Researcher: The target is a Sel1 repeat family protein from Reyranella soli, possibly a single domain of it: MGADRGDPACQSMLGLLYFRGQGVPQDYVLAHKWLNLAASAAEPDAVGWRDQIASMMTSQQIAEAQRLARDWKPK

The starting binder is a nanobody: QVQLQESGGGLVQAGGSLRLSCAASGNISDLRSLGWYRQAPGKEREFVAAILGSGSTFYADSVKGRFTISRDNAKNTVYLQMNSLKPEDTAVYYCASLLGEYWGQGTQVTVSS

Computed backbone of the complex, before any changes:
């Protein structure tokens, strides 16, 4: 999937897959990470999706997701 | 308060085609991305296709090359063109928001062999 290469639409879709647990175990931390990356690359809906799933997360989960997004590097 | 209304389902022979429509109404100012999901009897609901606000599209492997998702922004309507239908495509098809907040009531697609 193009998410690892920085494709914002693929990053959004990967985040949504983690949110719903479709084909991967559900993981709100990874969902937030990928949607945050998509949002910084100007994917139109990613900010709203990221913020909606953040309302279901603890502050510790959000901080970890933000750290993962900050440390991420394209492959 | 968002309403999604599916239409276009029906009975079709294997190899045939159907076009599903999903009309969105209500407070939809931020609802530009939609997807199609389906549920066959005794099975879990599964992803079929999505169209993002950017226009990018995604498909389940089982439908790639046969199904096409599209959007008419003027009508707030998303379509699923289903070609080369197989009996395995028989299911209730749902239009939904991608976080799963809003779901239509579903439209039955039955593909006979």
């Amino acid at each position: 999937m193009g998410a690892d290469r920085g494709d914002p639409a693929c990053q959004s879709m990967l985040g949504l897959l983690y949110f719903r647990g479709q084909g991967v175990p559900q993981d709100y931390v990874l969902a937030h990470k990928w949607l945050n990356l998509a949002a910084s690359a100007a994917e139109p809906d990613a900010v709203g999706w990221r913020d909606q799933i953040a309302s279901m997360m603890t502050s510790q989960q959000i901080a970890e997701a933000q750290r993962l997004a900050r440390d991420w590097k394209p492959k | 308060q968002v309403q999604l209304q599916e239409s276009g389902g029906g009975l079709v022979q294997a190899g045939g085609s159907l076009r599903l429509s999903c009309a969105a109404s209500g407070n939809i100012s931020d609802l530009r991305s939609l997807g199609w999901y389906r549920q066959a009897p005794g099975k879990e609901r599964e992803f079929v296709a999505a169209i993002l606000g950017s226009g990018s599209t995604f498909y389940a492997d089982s439908v790639k090359g046969r199904f096409t998702i599209s959007r008419d922004n003027a009508k707030n309507t998303v379509y699923l063109q289903m070609n080369s239908l197989k009996p395995e495509d028989t299911a209730v098809y749902y239009c939904a928001s991608l976080l799963g907040e809003y779901w239509g009531q579903g439209t039955q697609v039955t593909v006979s062999s």

How does it sit?

Modeller: The structures and the changes in binding I describe are all computed, not measured. Numbering runs sequentially along each chain, with no antibody scheme.

The nanobody covers a helical face and a neighbouring loop of the target. In CDR1, Arg32 forms a salt bridge with target Asp45, while Ser33 hydrogen-bonds to Asp45 and rests against Trp49. In CDR2, the Gly53 backbone also bonds to Asp45, and Ser54 bonds to target Glu43 and touches Pro44. Binder Ala50, Leu52 and Phe58, with framework Phe47, together cover target Ala9, Cys10 and Met13.

In CDR3, Leu98 and Leu99 lie against target Leu16 and Trp49, with Leu99 also reaching Phe19 and Gln52. Binder Glu101 hydrogen-bonds to that glutamine, and framework Tyr37 and Trp103 meet target Arg20. Each mutant is compared with the parent sequence, meaning the best design so far.

Researcher: Does R32K+G53R reduce binding to the target?

Modeller: No, it is predicted to increase it. Position 32 gives up its salt bridge with target Asp45, and the lysine finds no lasting partner. Arg53 takes over that bridge and lies against Pro44 and Asp45, where glycine offered only a backbone hydrogen bond. The acidic loop may be better served from CDR2, though the two edits come together. This mutant becomes the parent sequence.

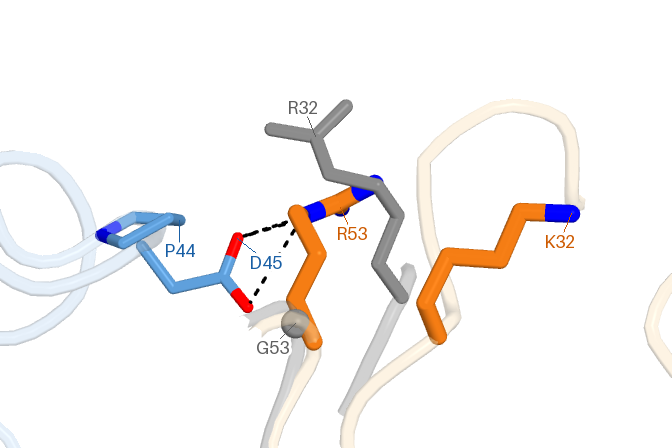
G53R and R32K beside target Pro44 and Asp45, with old side chains in gray, new ones in orange and target residues in blue. Only one of the repeated predictions is pictured each time, with dashes for its possible hydrogen bonds; the text follows the consensus of the predictions, so the two can differ.

Researcher: Give a verdict on R53Y+L98H: tighter, looser, or same binding?

Modeller: Much looser, by prediction. The mutant cannot be placed reliably on the target, so only the old contacts can guide us. Tyrosine lacks the charge Arg53 offers target Asp45, and histidine puts a polar ring where Leu98 meets the hydrophobic Leu16 and Trp49. Either could be costly, and neither is kept.

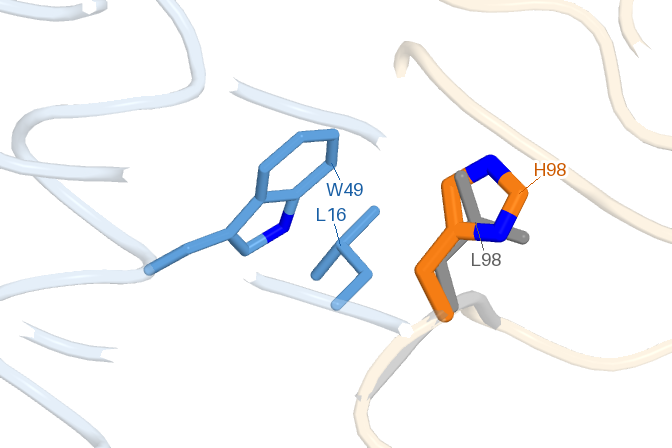
L98H with target Leu16 and Trp49.

Researcher: Is A50P+L98I expected to be affinity-enhancing or affinity-reducing?

Modeller: Expected to be strongly reducing, with no dependable binding arrangement. Binder Ala50 touches target Met13, and proline could distort the backbone there. Isoleucine is as hydrophobic as Leu98 but branches nearer the backbone, which may spoil the fit against target Leu16 and Trp49. The parent sequence stays.

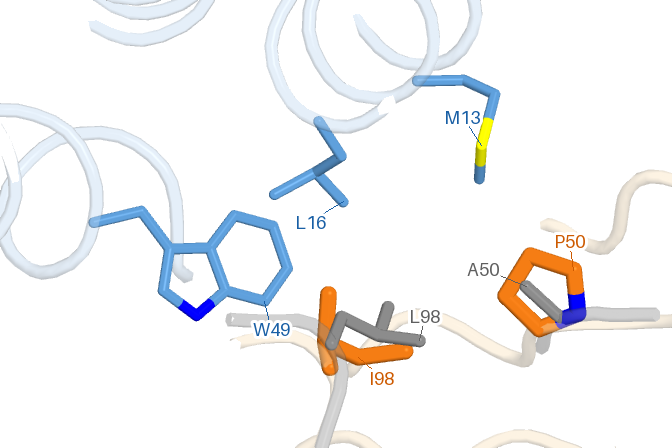
L98I and A50P with target Met13, Leu16 and Trp49.

Researcher: Does F58I+L98I weaken binding?

Modeller: Yes, the predicted loss is large, and again the placement is uncertain. The ring of binder Phe58 spans target Ala9, Cys10 and Met13, a surface that isoleucine would probably cover less well. L98I appears in both this mutant and the previous one, which makes it suspect without isolating it.

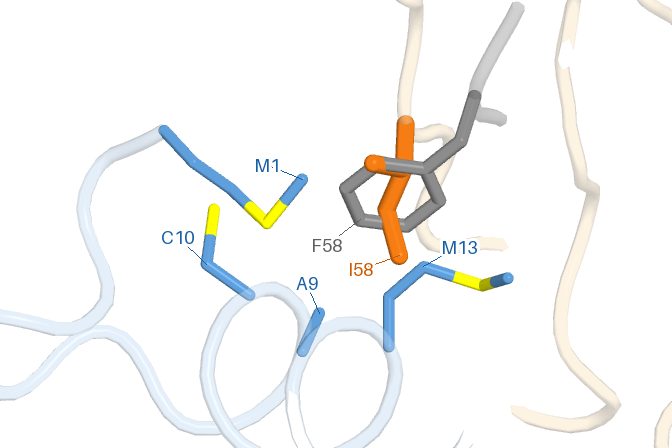
F58I with target Met1, Ala9, Cys10 and Met13.

Researcher: What is the verdict on D30E+E101G: tighter, looser or the same?

Modeller: Predicted to be looser. Binder position 30 has no consistent contact as either aspartate or glutamate. Glu101 hydrogen-bonds to target Gln52, and glycine loses that bond. This is the likelier cause, perhaps along with a more flexible CDR3, but the pair does not prove it. Both edits are dropped.

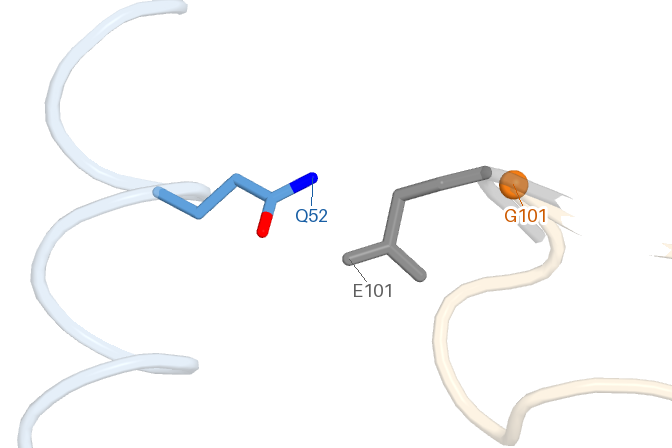
E101G with target Gln52.

Researcher: Should S54G enhance or reduce affinity?

Modeller: It is expected to enhance it. Binder Ser54 hydrogen-bonds to target Glu43, whereas glycine makes no persistent contact, so the contacts do not explain the gain. Glycine tolerates backbone angles that other residues resist, and it may let the turn next to Arg53 settle more comfortably. S54G joins the parent sequence.

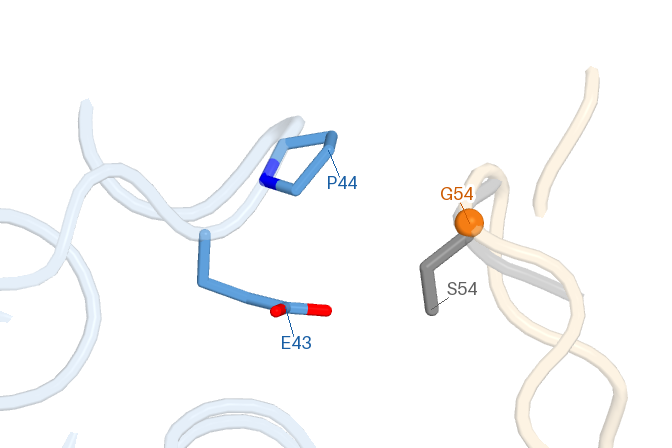
S54G with target Glu43 and Pro44.

Researcher: Does R53W reduce binding?

Modeller: Yes, sharply, in the prediction. Tryptophan still lies against target Pro44 and Asp45, and its backbone hydrogen-bonds to Asp45, but the salt bridge is gone. So is a backbone hydrogen bond that the parent sequence makes from framework Phe47 to target Gln22. This single edit suggests that bulk cannot stand in for arginine's charge, and Arg53 stays.

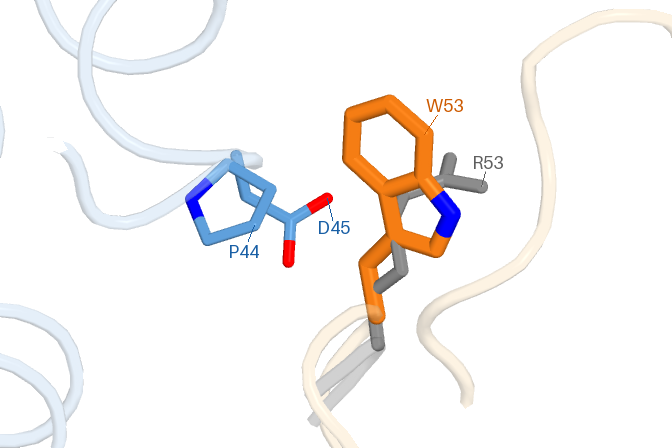
R53W with target Pro44 and Asp45.

Researcher: Tighter, looser or the same for R53S+F58Y?

Modeller: Far looser, as modelled. Ser53 bonds to target Asp45 through both backbone and side chain. Tyr58 keeps phenylalanine's contacts with target Ala9, Cys10 and Met13 and adds a hydrogen bond to the Cys10 backbone. However, the salt bridge disappears, as do the bonds from binder Ser33 to Asp45 and from Phe47 to Gln22. The new neutral bonds apparently fail to compensate.

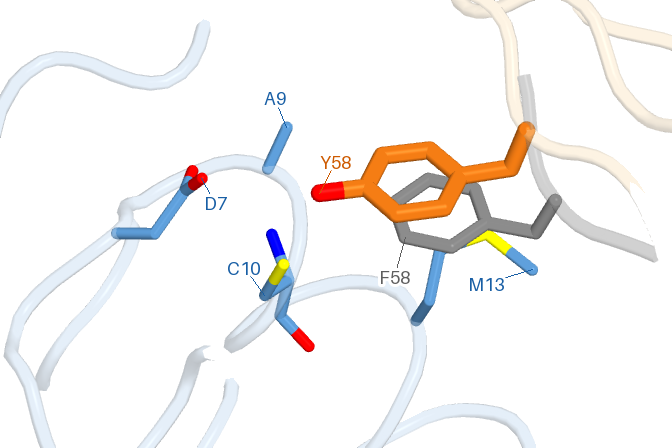
F58Y with target Asp7, Ala9, Cys10 and Met13.

Researcher: Is F58I+L99W expected to raise or lower affinity?

Modeller: Expected to lower it greatly, and no trustworthy pose emerges. In the parent sequence, Leu99 nestles among target Leu16, Phe19, Trp49, Gln52 and Ile53. A rigid tryptophan may be too large for that site, while F58I again removes the ring over target Ala9, Cys10 and Met13. Their shares cannot be separated.

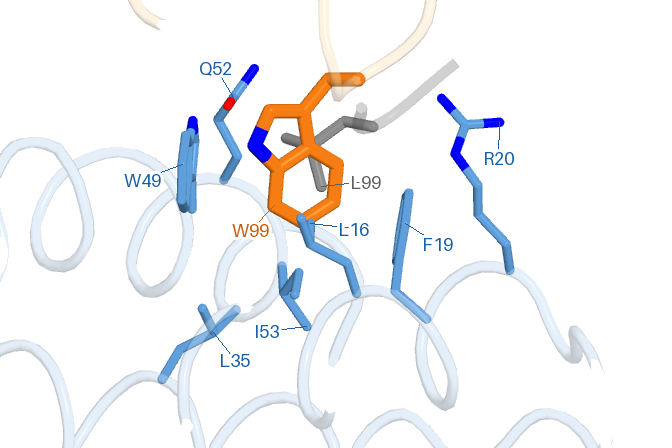
L99W with target Leu16, Phe19, Arg20, Leu35, Trp49, Gln52 and Ile53.

Researcher: Does K32R+R53G reduce binding?

Modeller: Yes, it is predicted to. This restores the two starting residues while keeping Gly54. Arg32 now only grazes target Asp45, Gly53 just brushes Pro44 and Asp45, and the bond from binder Phe47 to target Gln22 is lost. Arginine at 32 seems a poor substitute for arginine at 53, so the parent sequence keeps Lys32 and Arg53.

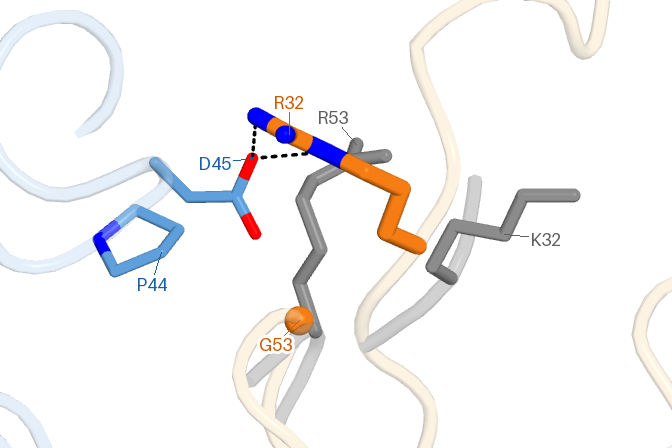
R53G and K32R with target Pro44 and Asp45.

Researcher: Give a verdict on L52M+R53H.

Modeller: Much looser binding is predicted. Binder Leu52 touches target Ala9, whereas methionine reaches Ser12, Met13 and Trp49 instead. His53 stays against target Pro44 and Asp45 but forms no salt bridge, as expected of a shorter, mostly neutral side chain. Phe47 again loses its bond to target Gln22. The missing charge could account for the result, leaving methionine's own effect unknown.

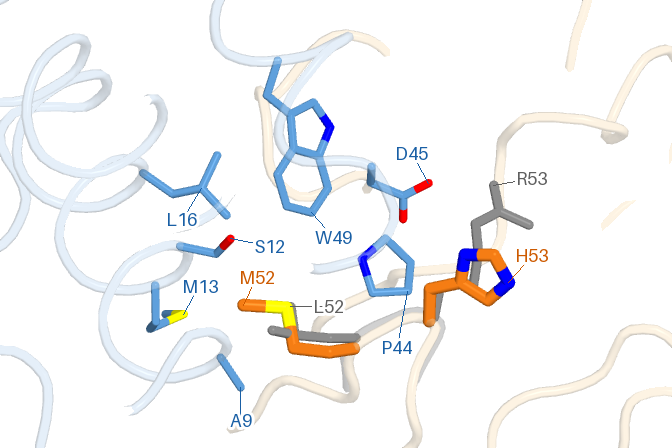
L52M and R53H with target Ala9, Ser12, Met13, Leu16, Pro44, Asp45 and Trp49.

Researcher: Would R53E be affinity-enhancing or affinity-reducing?

Modeller: Expected to be strongly reducing. Glutamate still touches target Pro44, but it puts a negative charge close to Asp45, turning a salt bridge into a likely repulsion. The bond from binder Phe47 to target Gln22 also goes. Together with the tryptophan result, this points to positive charge as what matters at binder position 53.

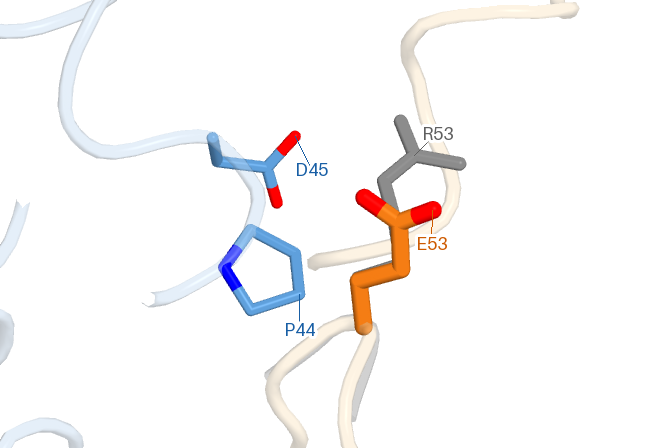
R53E with target Pro44 and Asp45.

Researcher: Does A50E+L52F weaken binding?

Modeller: Yes, by a wide predicted margin, and the mutant has no convincing placement. Binder Ala50 and Leu52 make nonpolar contacts with target Met13 and Ala9, respectively. Glutamate could bury a charge against the methionine, and phenylalanine could crowd the helix. The parent sequence is unchanged.

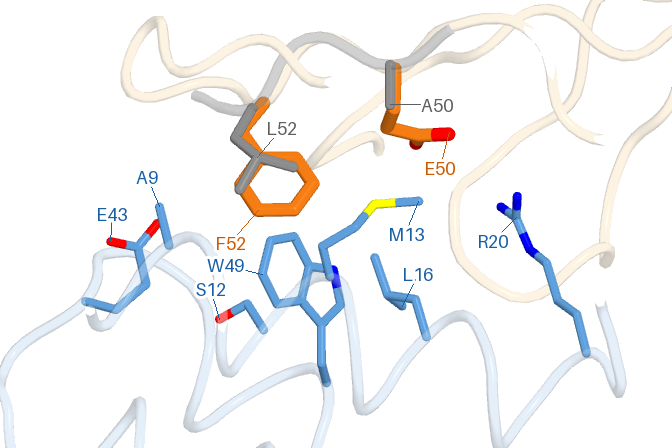
L52F and A50E with target Ala9, Ser12, Met13, Leu16, Arg20, Glu43 and Trp49.

Researcher: And S33R+F58L: tighter, looser or the same?

Modeller: Predicted to be far looser, with the pose unresolved. Arginine might seem a natural partner for target Asp45, but the small Ser33 already bonds to it while tucked against Trp49, and a long side chain may not fit. Leucine also replaces the flat ring of Phe58 over target Ala9, Cys10 and Met13. Either edit could be responsible.

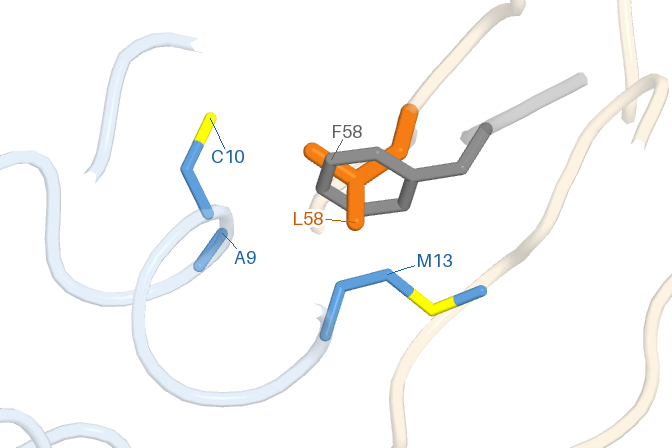
F58L with target Ala9, Cys10 and Met13.

Researcher: Is S29A+L99M expected to enhance or reduce affinity?

Modeller: Expected to enhance it. Binder position 29 has no regular contact before or after. Met99 meets the same target residues as leucine, namely Leu16, Phe19, Trp49, Gln52 and Ile53, and its flexible chain may fit them more closely, though neither edit is isolated. Binder Leu98 gains a backbone hydrogen bond to target Arg20. The bond from Phe47 to target Gln22 is lost here too, so it appears dispensable. Both edits enter the parent sequence.

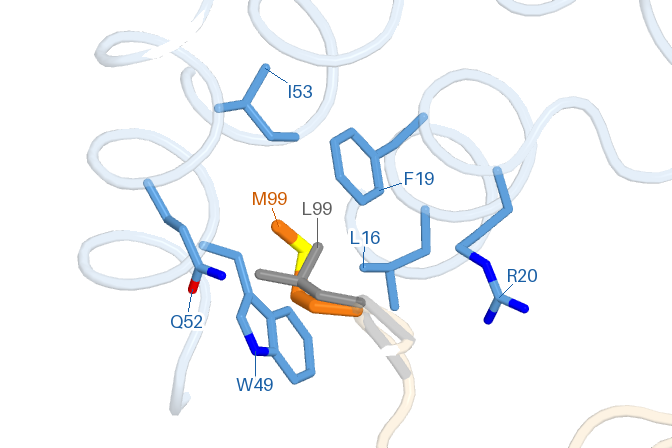
L99M with target Leu16, Phe19, Arg20, Trp49, Gln52 and Ile53.

Researcher: Does F58Y on its own reduce binding?

Modeller: Yes, the predicted drop is large. Tyr58 keeps target Met13 but loses Ala9 and Cys10, while binder Leu52 picks up a contact with Met13. The added hydroxyl seems poorly suited to this largely nonpolar patch. Tyrosine did keep those contacts when paired with R53S, so its exact placement varies, but neither mutant is favored. Phe58 stays.

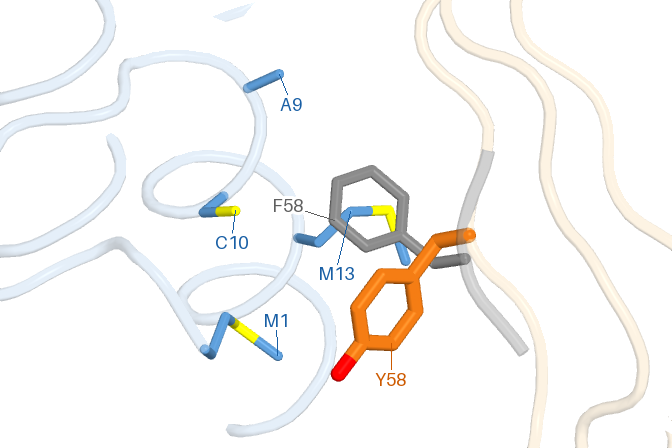
F58Y with target Met1, Ala9, Cys10 and Met13.

Researcher: What is the verdict on S33D+L52W?

Modeller: Much looser, in the prediction, and no reliable complex forms. Aspartate would put a negative charge where binder Ser33 hydrogen-bonds to target Asp45. Tryptophan would add considerable bulk where Leu52 meets target Ala9. Repulsion and crowding are both plausible, and neither edit is retained.

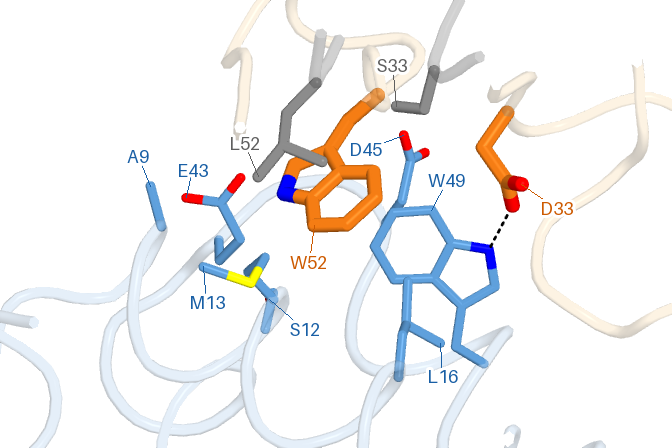
L52W and S33D with target Ala9, Ser12, Met13, Leu16, Glu43, Asp45 and Trp49.

Researcher: Is L52G+E101D likely to be affinity-enhancing or affinity-reducing?

Modeller: Expected to be heavily reducing, with no clear docking position. Glycine removes the side chain with which binder Leu52 touches target Ala9. Aspartate keeps the charge of Glu101 but is one carbon shorter and may not reach target Gln52. Both could lose a contact, so the cause is unsettled.

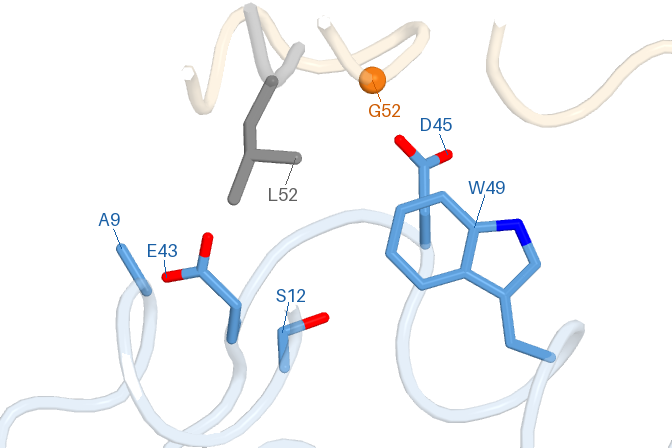
L52G with target Ala9, Ser12, Glu43, Asp45 and Trp49.

Researcher: Does S33W reduce binding?

Modeller: Yes, it is predicted to reduce it greatly, and the mutant cannot be positioned with any assurance. Tryptophan removes the hydroxyl that bonds to target Asp45 and brings a large ring into the space beside Trp49. As a lone edit, it is the clearest sign that binder position 33 suits a small polar residue. Ser33 stays.

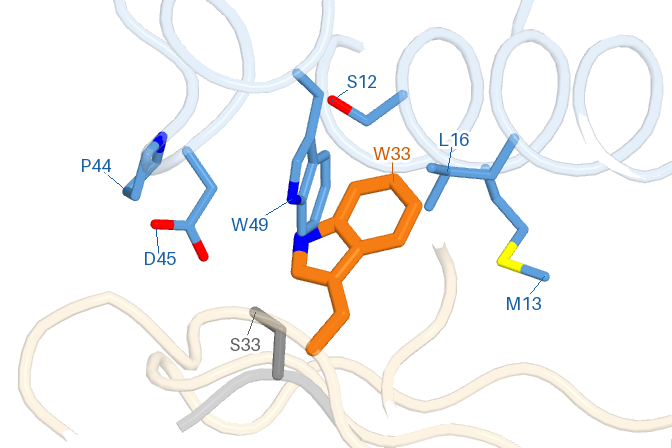
S33W laid onto the parent sequence's pose, with target Ser12, Met13, Leu16, Pro44, Asp45 and Trp49.

Researcher: Which design is best overall?

Modeller: The one carrying S29A+R32K+G53R+S54G+L99M: QVQLQESGGGLVQAGGSLRLSCAASGNIADLKSLGWYRQAPGKEREFVAAILRGGSTFYADSVKGRFTISRDNAKNTVYLQMNSLKPEDTAVYYCASLMGEYWGQGTQVTVSS

It is predicted to bind far better than the starting design, although confidence in its modelled interface is only moderate.

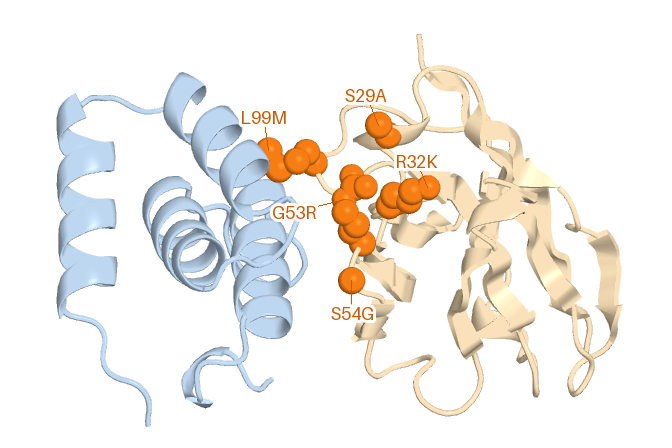
The whole final complex, with the target in pale blue, the binder in pale orange and side chains that differ from the start as orange spheres.

Researcher: What does this target want from a binder?

Modeller: At the target's Pro44 and Asp45 loop, the predictions favor a long, positive arginine at binder position 53, a small hydrogen-bonding serine at 33, and glycine at 54. Over target Ala9, Cys10 and Met13, they favor phenylalanine at 58, supported by Phe47, Ala50 and Leu52, although changes at 50 and 52 appear only in pairs.

Around target Leu16, Phe19 and Trp49, they favor aliphatic side chains, with leucine at 98 and methionine or leucine at 99. Binder Glu101 supplies a hydrogen bond to target Gln52, and Tyr37 and Trp103 flank target Arg20. Binder Arg45 also lies near Arg20, a possible repulsion that no mutant addresses.

The predictions argue against neutral or acidic residues at 53, bulk at 33 and a hydroxyl on the ring at 58. With less certainty, they also disfavor large rings at 52 and 99 and replacing Leu98 with isoleucine or histidine.